# Shaping a nanobody against NifW

The starting design is a 124-residue nanobody for which the model finds no convincing position on its target, the nitrogen fixation protein NifW from Alteromonadales.

Target sequence: MSGLTIEQQLAEMKSVEELMLFFDISCESDFIKQHGSALIKRFSGNILIKKPIDWFDYRRCLKNAYCRIQRSLLPAGQRSACRGCTSCERR

Starting nanobody: QVQLQESGGGLVQAGGSLKLSCTASGLPLIVLRMGWFRQIARKKREFVASIEVVDGSANYLDSVKGRFIISRDDAKNTLYLQMNSLKPEDTAVYYCAASVSPLQSRFGERYNYWGQGTQVTVSS

Folding the sequences together gives this model.
């Protein structure tokens, strides 16, 4: 546990890979390569709306963004089945 | 290392225009807001304008609204301030700043990174 706030720790991160590792979210490098920019944009939007205060709040913002993009990659009939992705994707 | 570098300041006659630029390098992945502050001689640094990185929405000090336009070029990592209809009261050192905080604020304490400033002088 560092003496830095979560905002300060986020300020140190320079890649999507670092971000996903910091929040303990497993992610394929091909996903980051193809969707990293979209992930960061959606994560940033979630932060602005949810106003997270700790590691778990921020992780939820990132996990929700990740799941949202994964859901959009599924066929339309399967998208509603991914409603639990954020709670079930911890690996 | 995060570096913010302002340019475009100078001397201009009242009623004139200037466009300030701020180039950024080394910014963290999650910068949520960028802004301009100014310090008028013998006064506290004051908020001028900000732009939300995600949606481009802007906020302005009332006295500059309609005259100043903040914008950002994501591809160049560059923040701009177009200053029109300049008045002697706009004379100040202008600072570029960036924030990783989700909380909106006109307070400089909410901004994590600062440039060195560029002088704008408006003569009557």
């Amino acid at each position: 546990m560092s003496g830095l706030t979560i905002e300060q720790q986020l300020a140190e991160m320079k890649s999507v890979e670092e971000l996903m590792l910091f929040f303990d979210i497993s992610c394929e490098s091909d996903f980051i390569k193809q969707h990293g920019s979209a992930l960061i944009k959606r994560f940033s939007g979630n932060i602005l709306i949810k106003k997270p205060i700790d590691w778990f709040d921020y992780r939820r913002c990132l996990k929700n963004a990740y799941c949202r993009i994964q859901r959009s990659l599924l066929p339309a009939g399967q998208r509603s089945a991914c409603r639990g992705c954020t709670s079930c994707e911890r690996r | 290392q995060v570096q913010l570098q302002e340019s475009g300041g100078g001397l201009v006659q009242a009623g004139g225009s200037l466009k300030l630029s701020c180039t950024a390098s080394g910014l963290p992945l999650i910068v949520l807001r960028m802004g301009w502050f100014r310090q008028i001689a013998r006064k506290k640094r004051e908020f001028v304008a900000s732009i939300e990185v995600v949606d481009g929405s802007a906020n302005y000090l009332d006295s500059v609204k309609g005259r100043f336009i903040i914008s950002r070029d994501d591809a160049k990592n560059t923040l701009y301030l177009q200053m029109n209809s300049l008045k002697p009261e706009d004379t100040a050192v202008y600072y570029c700043a960036a924030s990783v905080s989700p909380l909106q604020s006109r307070f400089g304490e909410r901004y994590n990174y600062w440039g060195q400033g560029t002088q704008v002088t408006v003569s009557s």

Structures and outcomes alike come from computer predictions, not measurements. Numbering is sequential along each chain. Each round makes substitutions in the baseline, the best nanobody so far.

## Round 1

Pro28Leu changes CDR1, where the old contacts are unknown. Predicted affinity after the substitution is greatly improved, making this the baseline. Leu28 has no consistent contact with the target, so contacts do not explain the gain.

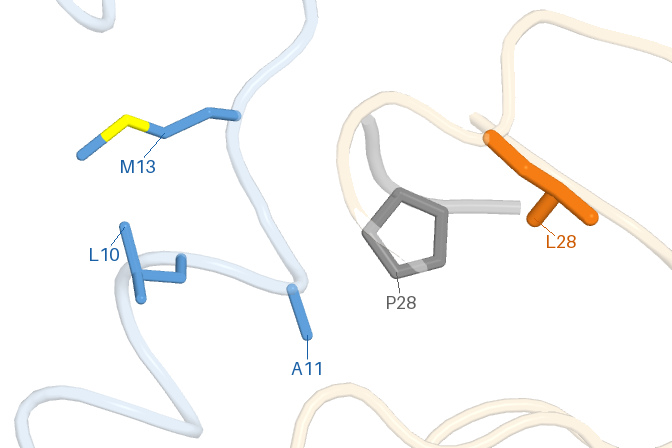
Pro28Leu near target Leu10, Ala11 and Met13, with the old side chain gray, the new one orange and target residues blue. Throughout, dashed lines are the polar contacts of just the one model drawn; the text goes by what most predictions agree on, which may be fewer bonds.

## Round 2

Leu27Val, Ile30Leu and Leu103Arg come together. Leu27 grazes target Lys14, Ile30 packs against target Leu10, Leu19 and Phe43, and Leu103, in CDR3, rests on target Lys51.

As a result, predicted affinity increases, and all three are kept. Val27 still grazes Lys14, while Leu30 trades Leu19 for target Ile40. Arg103 adds a salt bridge to target Glu7 and hydrogen bonds to the backbone of target Lys51 and Pro52. These plausibly help, though no substitution is isolated.

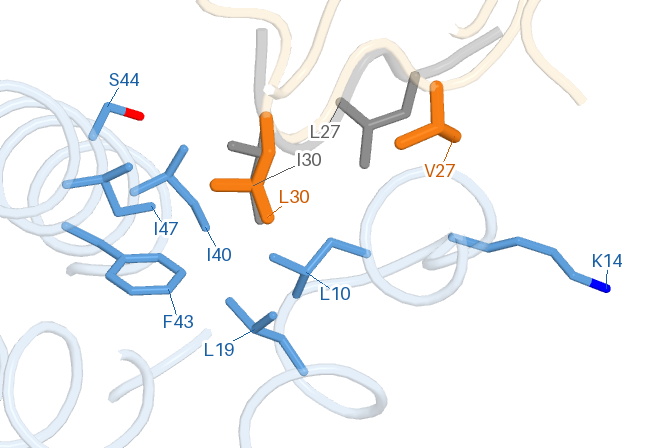
Ile30Leu and Leu27Val with target Leu10, Lys14, Leu19, Ile40 and Phe43.

## Round 3

Arg110Leu replaces a CDR3 residue that forms a salt bridge with target Glu7. Per the model, it probably leaves recognition intact, and the baseline stays. Leu110 only brushes Glu7, so the bridge seems dispensable, perhaps because Arg103 also pairs there.

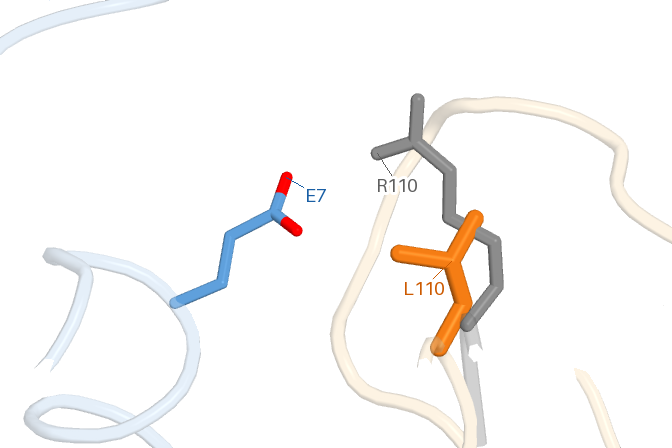
Arg110Leu beside target Glu7.

## Round 4

This round combines Val54Pro in CDR2 with Val100Glu, Ser101Ala and Pro102Ala in CDR3. On the target, Val54 touches Leu48, Val100 touches Glu7 and Ala11, Ser101 hydrogen-bonds to Glu7, and Pro102 touches Ile47 and Leu48.

The modelled interface becomes much weaker, so the set is dropped. No reliable placement remains. Putting a carboxylate near Glu7 while removing its hydroxyl partner is one possible cause.

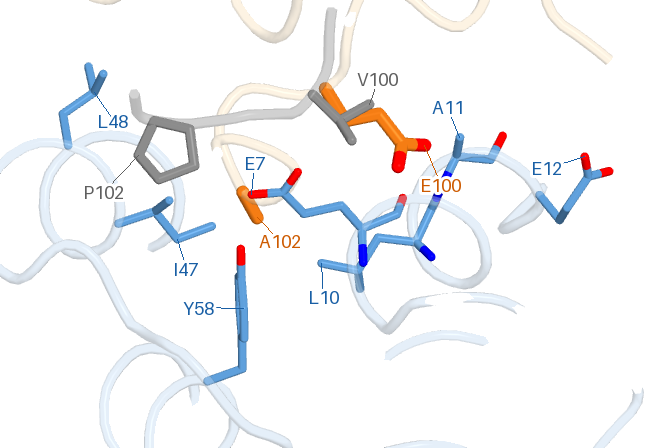
Pro102Ala and Val100Glu, overlaid on the baseline pose, near target Glu7, Ala11, Ile47 and Leu48.

## Round 5

Next come Leu29Ile, Leu30Trp and Arg103Glu. Leu29 lies against target Met13, Ser15 and Ile40, Leu30 against target Leu10, Ile40 and Phe43, and Arg103 links target Glu7, Lys51 and Pro52.

Predicted affinity is sharply reduced, and the baseline stands. The model cannot settle on a pose. Tryptophan may crowd the hydrophobic patch, or glutamate may repel Glu7.

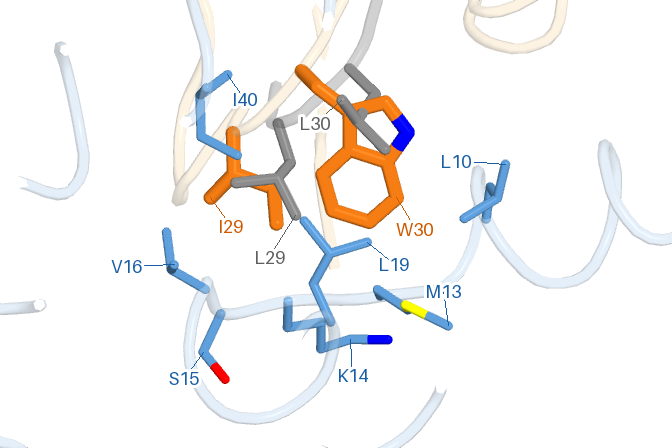
Leu30Trp and Leu29Ile near target Leu10, Met13, Ser15 and Ile40.

## Round 6

Gln104Ala shortens a CDR3 residue with no lasting target contact. Computed affinity increases, and Ala104 joins the baseline. It makes no steady contact either, so any benefit is presumably indirect, perhaps through loop shape.

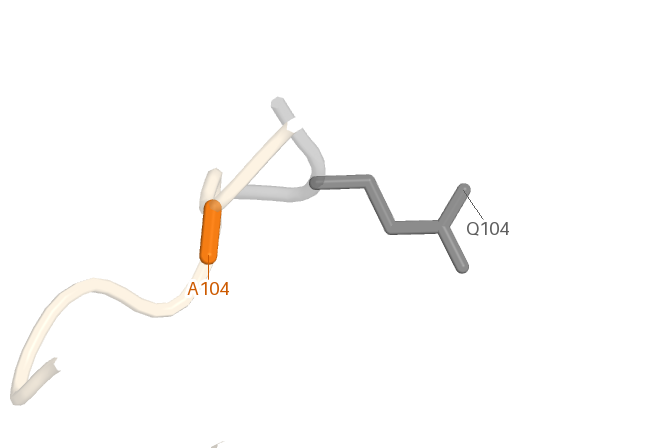
Gln104Ala, with no target residue close enough to draw.

## Round 7

Leu29Tyr alters the residue lying against target Met13, Ser15 and Ile40. Per the model, it probably impairs recognition, so leucine stays. Tyr29 touches target Lys14 and Ser15 but loses Met13 and Ile40, although binder Ser101 gains packing on target Glu7. The ring may be too large to reach those hydrophobic partners.

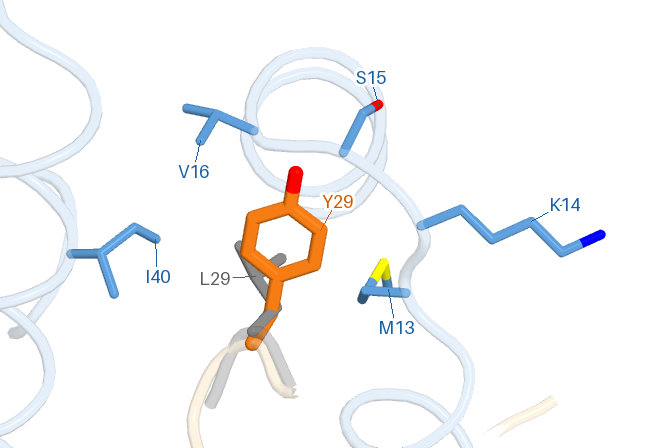
Leu29Tyr with target Met13, Lys14, Ser15 and Ile40.

## Round 8

Leu29Phe, Leu32Tyr and Pro102Asn are combined. Leu29 contacts target Met13, Ser15 and Ile40; Leu32, in CDR1, contacts target Ser44 and Leu48; Pro102 contacts target Ile47, Leu48 and Lys51.

The predicted interface becomes far weaker, and nothing is kept. The nanobody has no dependable pose. Aromatic bulk or a polar amide on a hydrophobic surface could be responsible.

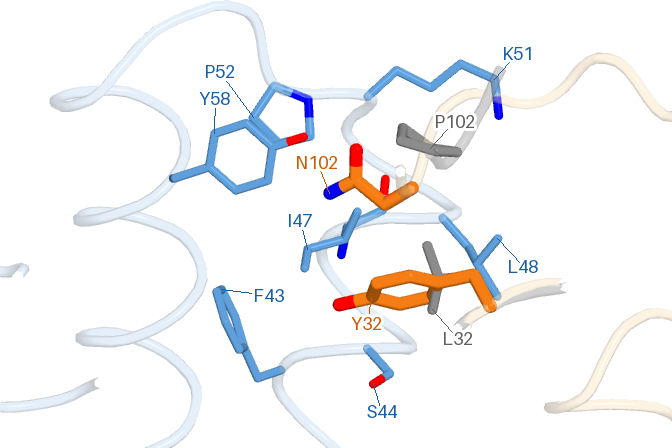
Pro102Asn and Leu32Tyr, overlaid on the baseline pose, near target Ser44, Ile47, Leu48 and Lys51.

## Round 9

The substitutions are Leu30Val, Leu32Pro, Glu52Lys and Pro102Ala. On the target, Leu30 meets Leu10, Ile40 and Phe43, Leu32 meets Ser44 and Leu48, and Pro102 meets Ile47, Leu48 and Lys51. Glu52, in CDR2, has no regular partner.

Predicted affinity is greatly reduced, leaving the baseline in place. Val30 keeps Phe43 and finds target Leu19, but loses Leu10 and Ile40. Pro32 adds Ile47, Lys52 reaches Leu48, and Ala102 loses it. Binder Asp74 gains a salt bridge to target Lys41, while Arg103 loses its bond to target Pro52. The new contacts apparently cannot offset the disturbed packing.

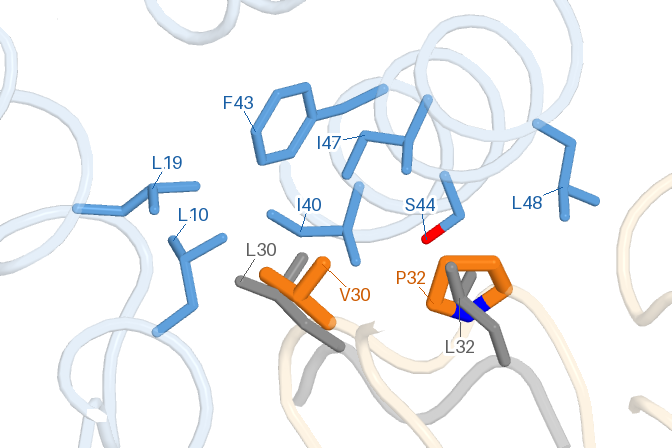
Leu30Val and Leu32Pro with target Leu10, Leu19, Phe43, Ser44, Ile47 and Leu48.

## Round 10

Leu29Val shortens the side chain touching target Met13, Ser15 and Ile40. Predicted affinity increases, and Val29 is carried forward. It packs along target Met13 through Val16. Binder Leu30, Val54 and Ser101 also gain packing on target Ile47, Ser44 and Glu7, respectively, suggesting that the smaller residue lets the nanobody sit closer.

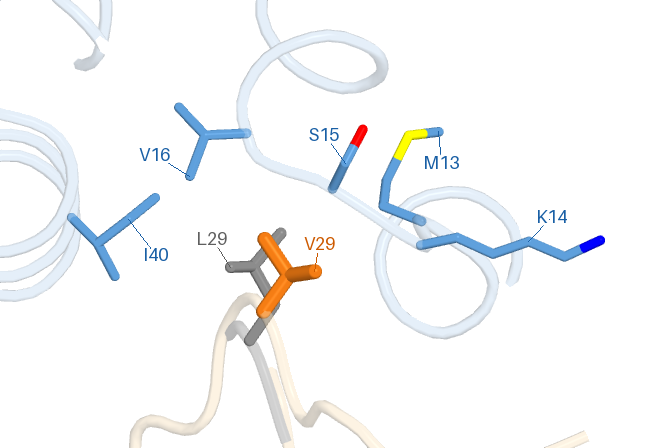
Leu29Val with target Met13 through Val16 and Ile40.

## Round 11

Val27Leu lengthens a CDR1 residue that now has no stable target contact. Per the model, recognition is probably unaffected, and the baseline stays. Leu27 skims target Lys14 and binder Pro102 picks up target Leu48, apparently to little effect.

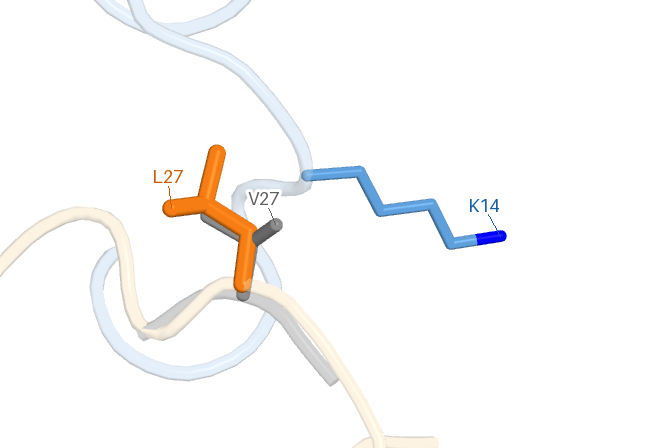
Val27Leu beside target Lys14.

## Round 12

Tyr113Phe alters a CDR3 residue that packs against target Ala11 and hydrogen-bonds to its backbone. The modelled interface becomes neither stronger nor weaker, so tyrosine remains. Phe113 keeps the packing, suggesting that the hydroxyl adds little.

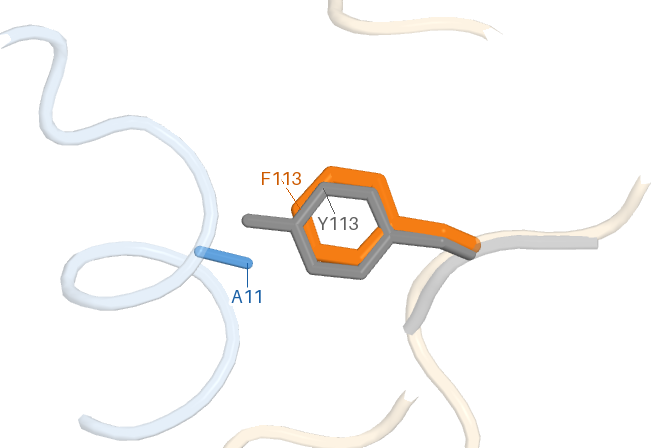
Tyr113Phe beside target Ala11.

## Round 13

Val100Tyr, Pro102Ile, Asn112Pro and Tyr113Phe all fall in CDR3. Val100, Asn112 and Tyr113 touch target Ala11, Val100 also touches target Glu7, and Pro102 rests on target Ile47.

Predicted affinity is much reduced, and the set is discarded. No credible pose emerges. Since Phe113 alone is tolerated, added bulk or moving a proline within the loop is the likelier cause.

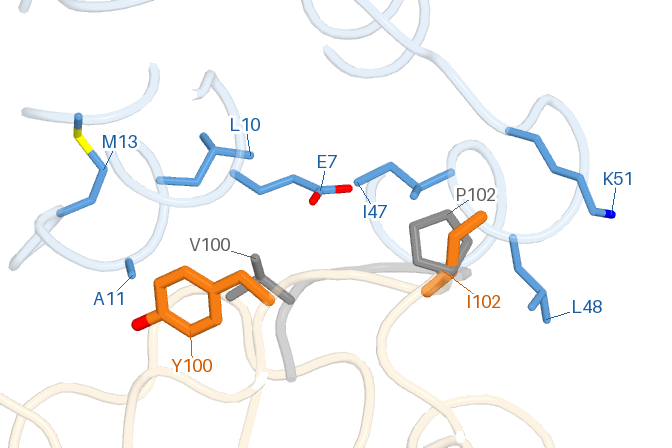
Val100Tyr and Pro102Ile near target Glu7, Ala11 and Ile47.

## Round 14

Leu30Ile accompanies Arg103Phe, Arg110Glu and Tyr113Glu. Leu30 packs against target Leu10, Phe43 and Ile47. Both arginines pair with target Glu7, Arg103 also holds target Lys51 and Pro52, and Tyr113 contacts target Ala11.

Computed affinity decreases steeply, and the baseline stands. The placement becomes uncertain. Losing both arginines while adding negative charge probably suits Glu7 poorly, though the effects cannot be separated.

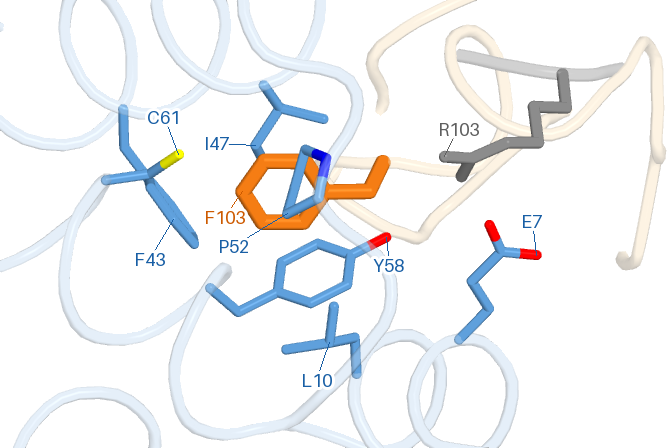
Arg103Phe, overlaid on the baseline pose, near target Glu7, Ile47 and Pro52.

## Round 15

Leu32Thr changes the residue resting on target Ser44 and Ile47. Per the model, it probably impairs recognition severely, so leucine stays. Thr32 touches target Ile47 and Leu48, and binder Leu30 takes up Ser44. Binder Val29 loses target Val16, and Ser101 loses its packing on target Glu7. A shorter, polar residue seems to cover this helix poorly, unsettling other contacts.

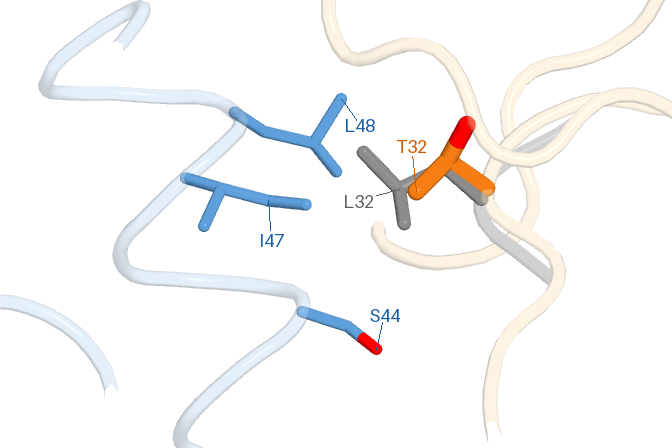
Leu32Thr with target Ser44, Ile47 and Leu48.

## Round 16

Phe107Tyr adds a hydroxyl to a CDR3 residue with no persistent target contact. The predicted interface stays about as strong, and the baseline is retained. Binder Pro102 picks up target Leu48, but Tyr107 finds no partner, which probably explains the indifference.

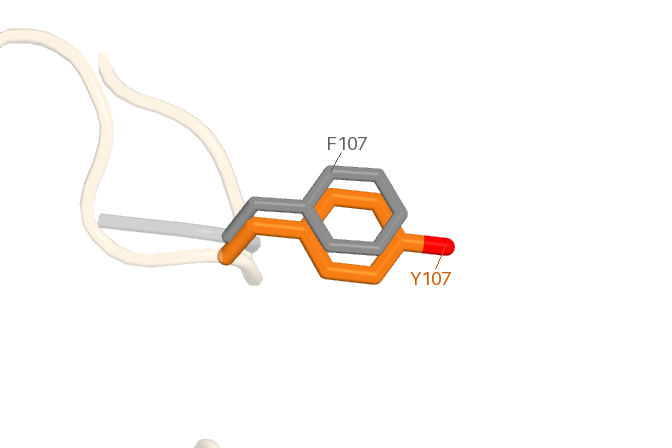
Phe107Tyr, with no target residue close enough to draw.

## Round 17

Val27Leu, Leu28Pro, Arg33Tyr and Tyr113Phe are combined. The three CDR1 residues lack steady contacts, while Tyr113 packs against and hydrogen-bonds to target Ala11.

Predicted affinity is improved, and all four are kept. Leu27 grazes target Lys14, Pro28 and Phe113 pack on Ala11, and Tyr33 reaches target Leu48. Binder Gly26 gains a backbone hydrogen bond to Lys14. Binder Val29 trades packing on target Met13 and Val16 for a backbone bond with Met13 and contact with target Leu19, while Ser101 loses its packing on target Glu7.

Val27Leu and Tyr113Phe are each neutral alone, pointing to Pro28, Tyr33 or the combination. Proline's return after round 1 suggests that its value depends on its neighbors.

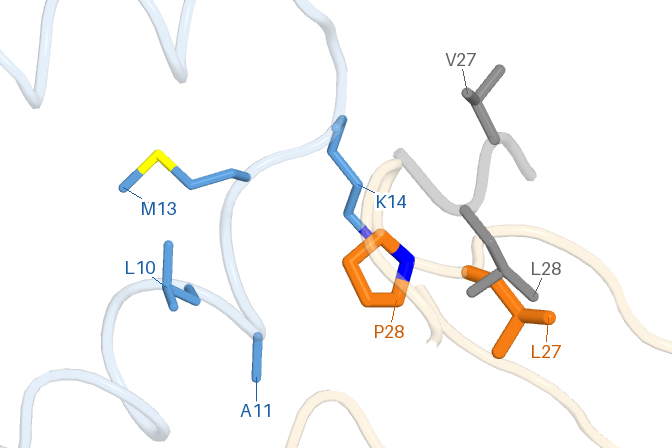
Leu28Pro and Val27Leu with target Leu10, Ala11, Met13 and Lys14.

## What this target wants

The round 17 design is the best overall, with a confidently modelled interface and far stronger predicted binding than the start.

Final nanobody: QVQLQESGGGLVQAGGSLKLSCTASGLPVLVLYMGWFRQIARKKREFVASIEVVDGSANYLDSVKGRFIISRDDAKNTLYLQMNSLKPEDTAVYYCAASVSPRASRFGERYNFWGQGTQVTVSS

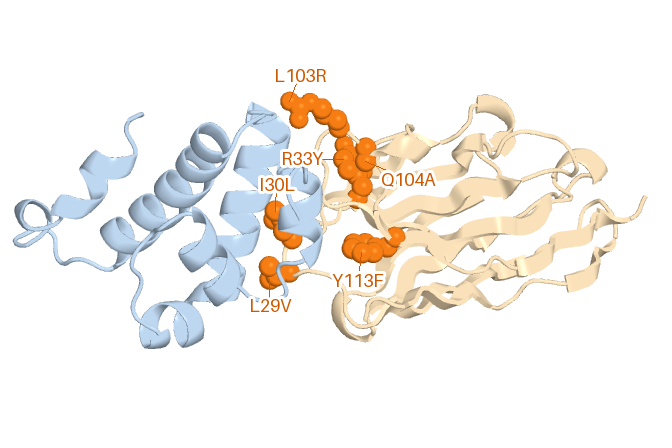
The final complex, with the target pale blue, the nanobody pale orange and side chains that differ from the start as orange spheres.

The predictions favor modest aliphatic side chains in CDR1. Binder Val29 fits against target Lys14, Ser15, Leu19 and Ile40, with nearby backbone hydrogen bonds fastening the loop. Binder Leu30 and Leu32 cover the largely hydrophobic helical face around target Phe43, Ser44 and Ile47, while binder Tyr33, Val54 and Pro102 gather at target Leu48.

In CDR3, they favor compact Val100 and hydroxyl-bearing Ser101 beside target Glu7, and Arg103 donating hydrogen bonds to the backbone of target Lys51 and Pro52, though none is tested alone. Alanine is preferred to glutamine at binder position 104, and either aromatic residue tried at 113 can cover target Ala11.

The clearest things to avoid in the binder are tyrosine at 29 and threonine at 32. Combined substitutions also caution, less specifically, against aromatic bulk at 30, 32 or 100, replacing Pro102, and placing acidic residues near target Glu7.